# Side-chain changes in a minibinder against a Haloarculaceae response regulator

The target is a response regulator from Haloarculaceae, or possibly one domain of it: MAADRSADRVPDRDVAPVEVLMVEDNPGDARLAEEAFDALDRLVELTVVADGTAALDRLLSTDSAPPALVLLDLDLPDITGRNVLERLKSEPTVRHIPVVVFSSSDDPADIRETYDHHANAYMTKPRDADEFFRAIRRLDAFWFSTAALPGGGDA

The starting design is a minibinder of 67 residues: SLSEEEIIEELRKRFKKQVDVQDDPYITLKPEALKKLKELKERFEKTDSIEEMKKILDERDEFVKSL

The site comprises the target's strand from A121 to T124, helical residues including Y115, A135, R138, L139 and F142, and a loop carrying L149 and P150. The binder lays its own loop, D24 to K30, along the strand. Its first helix runs past target P150 and R138, while its second and third helices meet target F142.

All structures and binding effects described here are computed, not measured. Each step alters the reference, the best design so far, which is initially the starting design.

## Step 1. L29I and K54A

With L29I in the binder's loop and K54A in its third helix, the predicted grip on the target loosens greatly. I29 keeps the backbone hydrogen bond to target Y115 but loses leucine's contact with F142. A54 gives up both the packing against target L149 and the hydrogen bond to the P150 backbone. Binder I27 gains contact with target M123, yet the pair is discarded, and the cost cannot be divided between the changes.

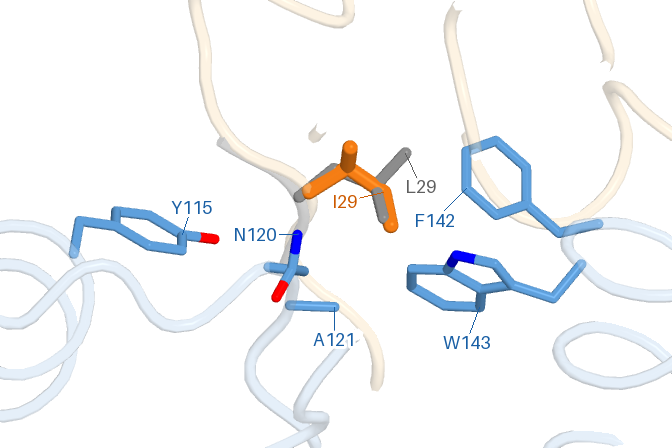
L29I, with the old side chain in gray, the new one in orange, and target residues including Y115 and F142 in blue. Here and below, any dashes link polar atoms that lie close in one sampled model; the text goes by what most predictions agree on, which may be fewer bonds.

## Step 2. Y26N

The loop change Y26N likely makes the binder neither tighter nor looser than the reference. Asparagine keeps the backbone pairing with target T124 and the contact with P126. It loses tyrosine's interactions with target E131 but adds hydrogen bonds to R134 and the T124 backbone, which may compensate. The reference keeps Y26.

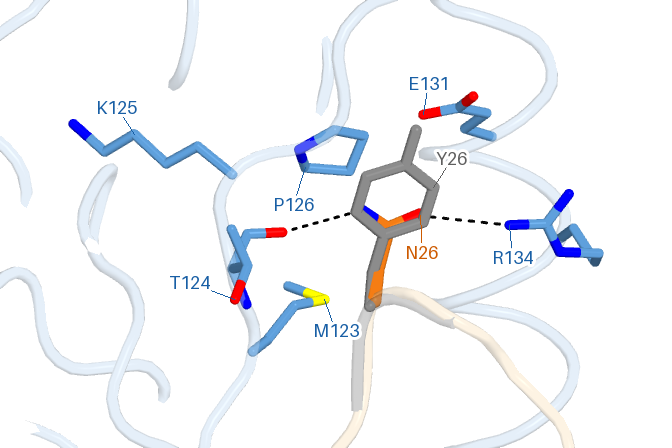
Y26N beside target T124, P126, E131 and R134.

## Step 3. D24Q

Think of D24Q, in the same loop, as a large downgrade to predicted binding. Aspartate rests against target A135 and R138 and forms a salt bridge with the arginine, whereas the glutamine variant cannot be placed reliably on the target. Glutamine is longer and neutral, so the lost charge pairing is a plausible cause. D24 stays.

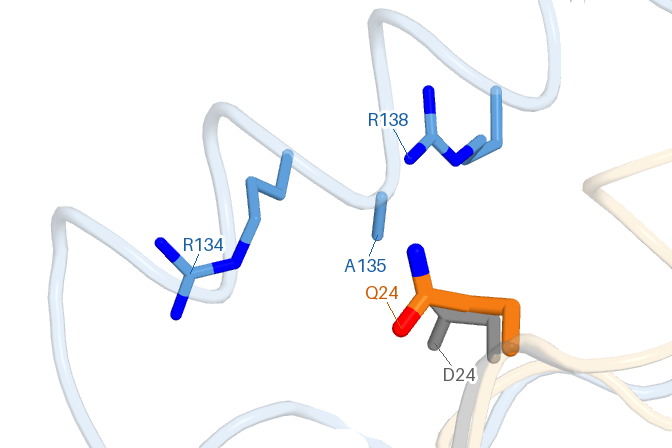
D24Q with target R134, A135 and R138.

## Step 4. I27V and L29K

The modelled grip of the variant carrying the loop changes I27V and L29K loosens sharply. In the reference, I27 lies against target A135 and L139, and L29 against F142; the variant has no dependable binding geometry to compare. Shortening one hydrophobic side chain or putting a charge on the other could be responsible. Neither change is kept.

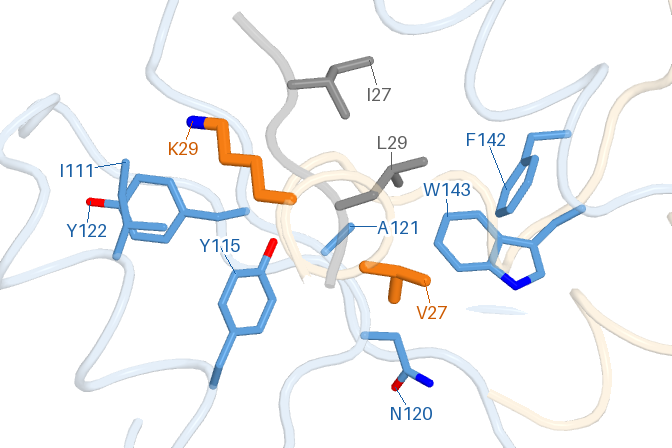
I27V and L29K, laid onto the earlier design's pose, near target Y115, Y122 and F142.

## Step 5. L11Y

L11Y, in the first helix, is expected to leave the binder about as tight as the reference. Tyrosine covers target L149 and P150 as leucine does and adds a hydrogen bond to the P150 backbone. Binder L2 also reaches P150, while binder K54 loses contact with L149. These shifts may cancel, and L11 is retained.

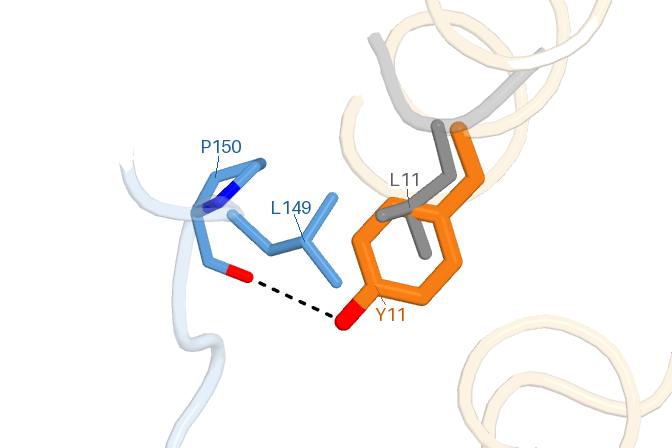
L11Y next to target L149 and P150.

## Step 6. R60F

R60F, in the third helix, can be read as neutral for computed binding. Arginine's hydrogen bond to the backbone of target F142 gives way to phenylalanine packing against the same residue. Either interaction seems to serve, and the reference keeps R60.

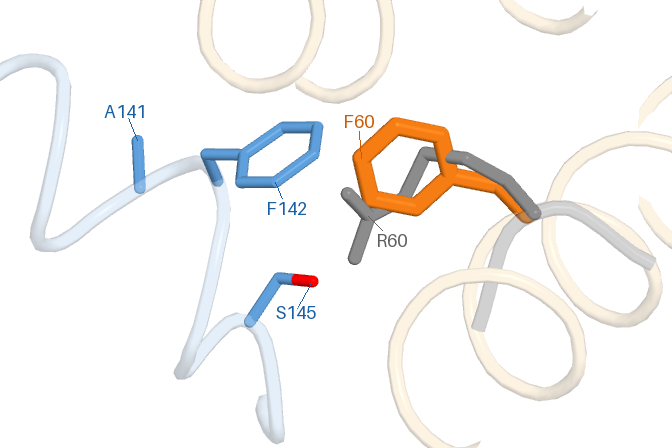
R60F with target A141, F142 and S145.

## Step 7. T28A

The predicted grip of the T28A variant neither tightens nor loosens. This loop position loses its packing against target I111 and Y115, but its backbone still pairs with Y122 and now hydrogen-bonds to Y115. The main chain may therefore matter more here than the side chain. T28 remains.

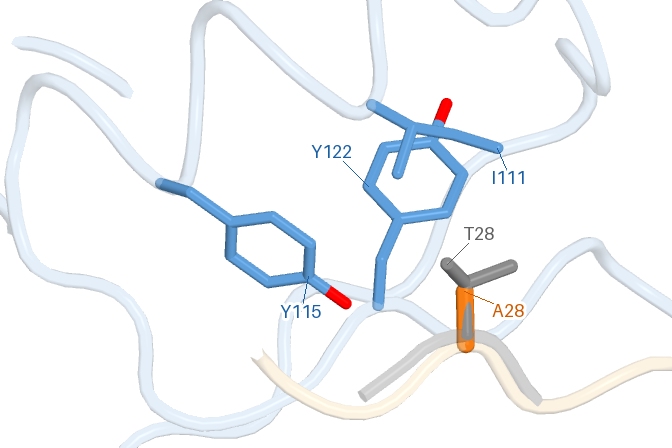
T28A among target I111, Y115 and Y122.

## Step 8. L67M

L67M, at the binder's C-terminus, likely makes it a tighter binder than the reference. Both residues touch target F142 and make a backbone hydrogen bond to N120, so the contacts do not explain the gain. The flexible, unbranched methionine may simply fit the aromatic ring better. This variant becomes the reference.

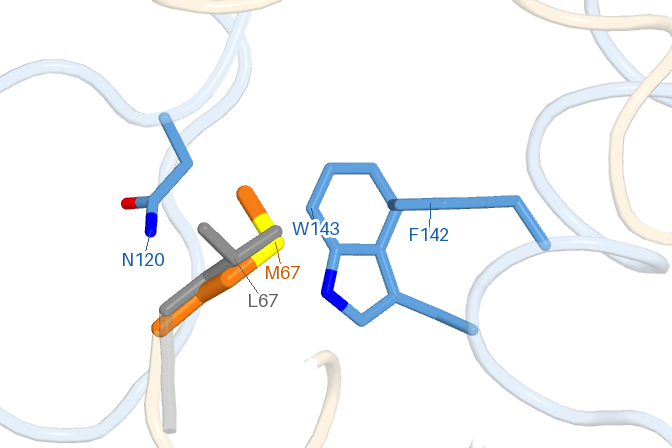
L67M beside target N120, F142 and W143.

## Step 9. I27F and P31I

Think of I27F in the loop, with P31I in the second helix, as a severe downgrade to modelled binding. Beforehand, I27 contacts target A135 and L139, and P31 contacts Y115; afterwards, no trustworthy arrangement of the complex emerges. Phenylalanine may be too bulky, or removing proline may disturb the turn into the helix. The two effects are not separated, and both changes are dropped.

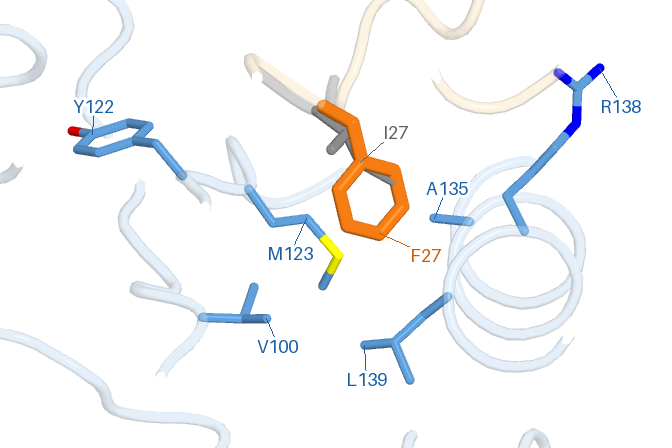
I27F with surrounding target residues, including M123, A135, R138 and L139.

## Step 10. D61N

With D61N in the third helix, the computed grip is essentially unchanged. Aspartate and asparagine each only graze target S145, which suggests that a charge at this edge of the interface contributes little. The reference keeps D61.

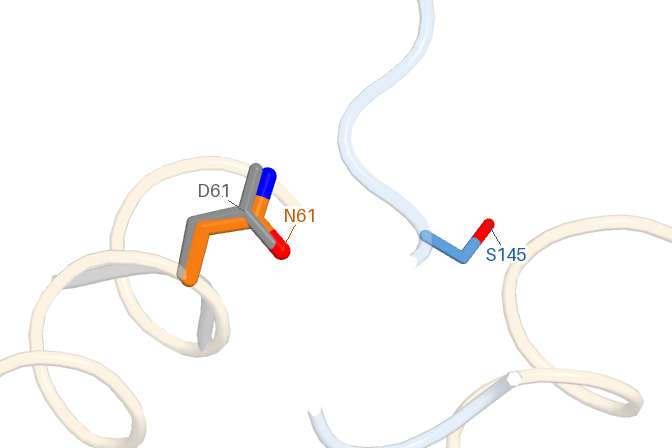
D61N near target S145.

## Step 11. L37M

L37M, in the second helix, likely leaves binding neither tighter nor looser. Methionine meets target F142 just as leucine does, so the two similarly sized hydrophobic side chains appear interchangeable here. The change is not carried forward.

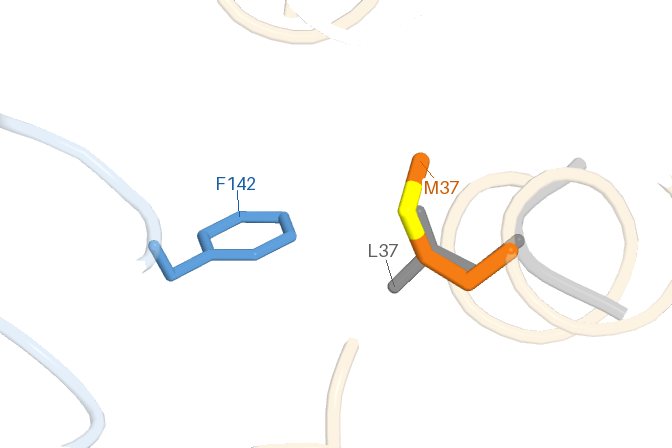
L37M alongside target F142.

## Step 12. E10D and L37A

E10D in the first helix and L37A in the second amount to a predicted downgrade. Both side chains shorten and lose steady contact, position 10 with target P150 and position 37 with F142. Binder R14 also loses its hydrogen bond to target A148, and binder K54 its contact with L149. New packing by binder I27 and R60 apparently falls short of compensating. Either change could carry the cost, and neither is kept.

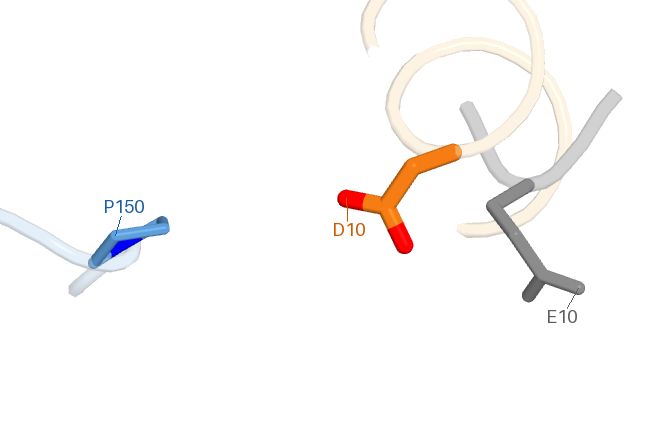
E10D next to target P150.

## Step 13. V21I and K30P

With V21I in the first helix and K30P in the loop, the predicted grip tightens. The larger I21 keeps valine's contacts with target R138 and F142 and also reaches L139. P30 stays against target Y115 and N120, though lysine's backbone hydrogen bond with N120 is gone. Nearby, binder I27 gains target M123, while binder L29 and P31 lose their packing against F142 and Y115, respectively.

Fuller hydrophobic packing or a stiffer loop could explain the gain, but neither change is tested alone. Both join M67 in the new reference.

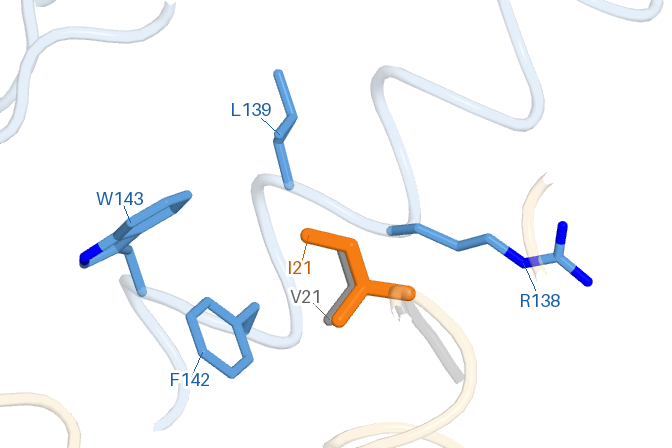
V21I among target R138, L139, F142 and W143.

## Step 14. D20Y

D20Y, in the first helix, is expected to make the binder far looser than the reference. Both residues lie against target R138, so the contacts alone do not account for the loss. One reasonable inference is that aspartate's negative charge complements the arginine in a way that a bulky neutral ring cannot. D20 stays.

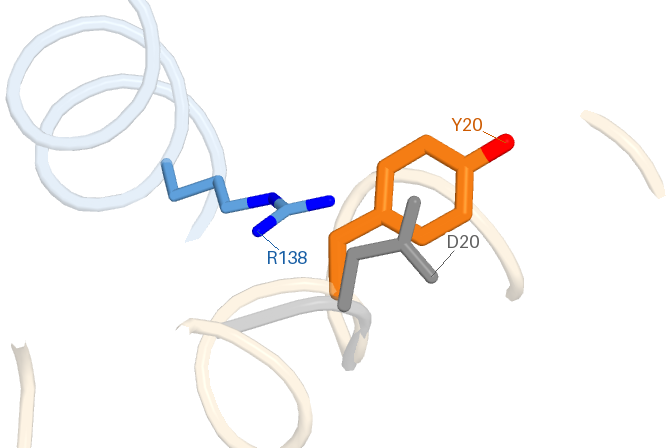
D20Y beside target R138.

## Step 15. K54L and M67L

Think of K54L in the third helix, with the C-terminal reversal M67L, as a downgrade to computed binding. L54 still touches target L149 but loses lysine's hydrogen bond to the P150 backbone, while position 67 contacts F142 either way. Step 8 suggests that giving up methionine explains at least part of the loss, and the missing bond may add to it. The reference keeps K54 and M67.

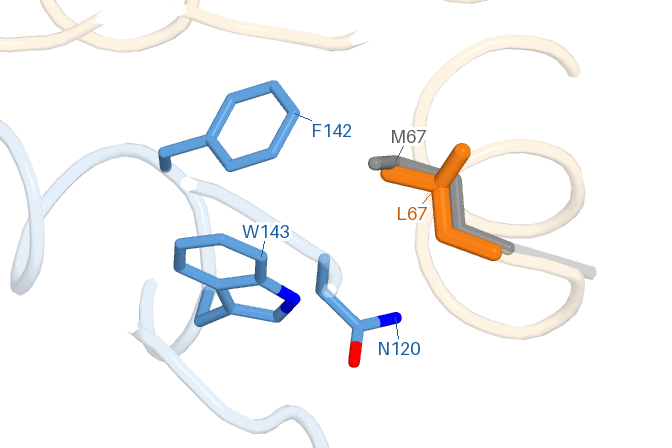
M67L with target N120, F142 and W143.

## Step 16. M53L

The modelled grip of the M53L variant neither tightens nor loosens. Neither residue at this third-helix position makes lasting contact with the target, which probably explains the indifference, although binder L11 shifts from target P150 to L149. M53 is retained.

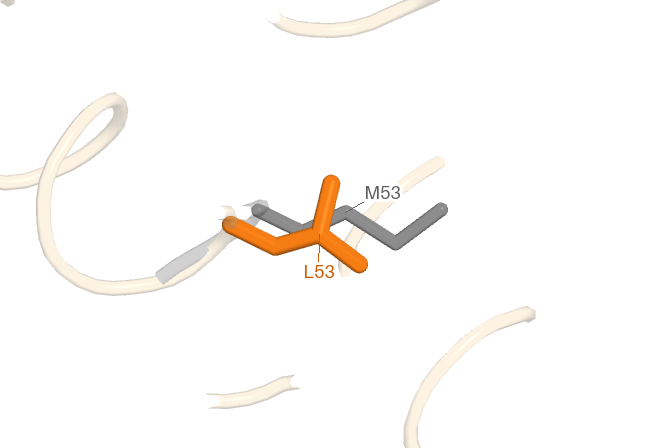
M53L, with no target residue close enough to be drawn.

## The resulting design and what the target favors

The best design overall carries V21I, K30P and L67M, and is predicted to bind far better than the start, through a confidently modelled interface: SLSEEEIIEELRKRFKKQVDIQDDPYITLPPEALKKLKELKERFEKTDSIEEMKKILDERDEFVKSM

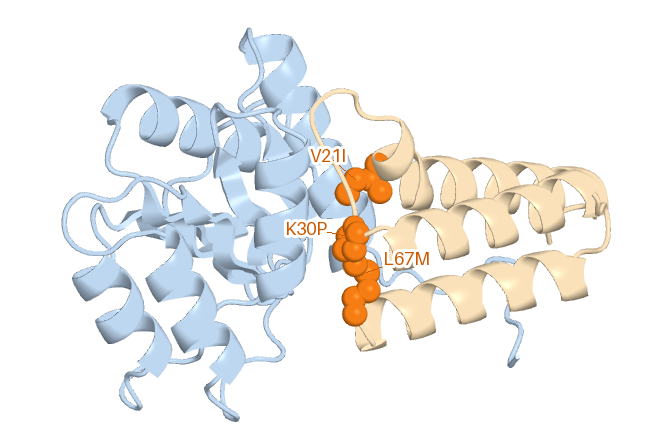
The whole final complex, with the target in pale blue, the binder in pale orange, and side chains that differ from the start as orange spheres.

The predictions favor acidic side chains at binder positions 20 and 24, facing target R138. A neutral replacement at either position is by itself very costly. Next to them, they favor a loop whose backbone pairs with target T124 and Y122 through binder positions 26 and 28, where smaller side chains are tolerated.

They also favor hydrophobic cover for target A135, L139 and F142. On the binder, this means isoleucine at 27, leucine or methionine at 37, methionine over leucine at 67, and isoleucine at 21 in combination with proline at 30. Binder V64 adds to this cover but is untested. At the target's loop from A147 to P150, the preferred design keeps hydrogen bonds from binder R14 and K54 to the backbone, and position 11 accepts leucine or tyrosine.

Beyond removing the two acids, the predictions argue against resizing binder I27, replacing L29, P31 or K54, and shortening E10 or L37. Each of these latter warnings comes from paired changes, so it applies more firmly to the combinations tried than to any one position.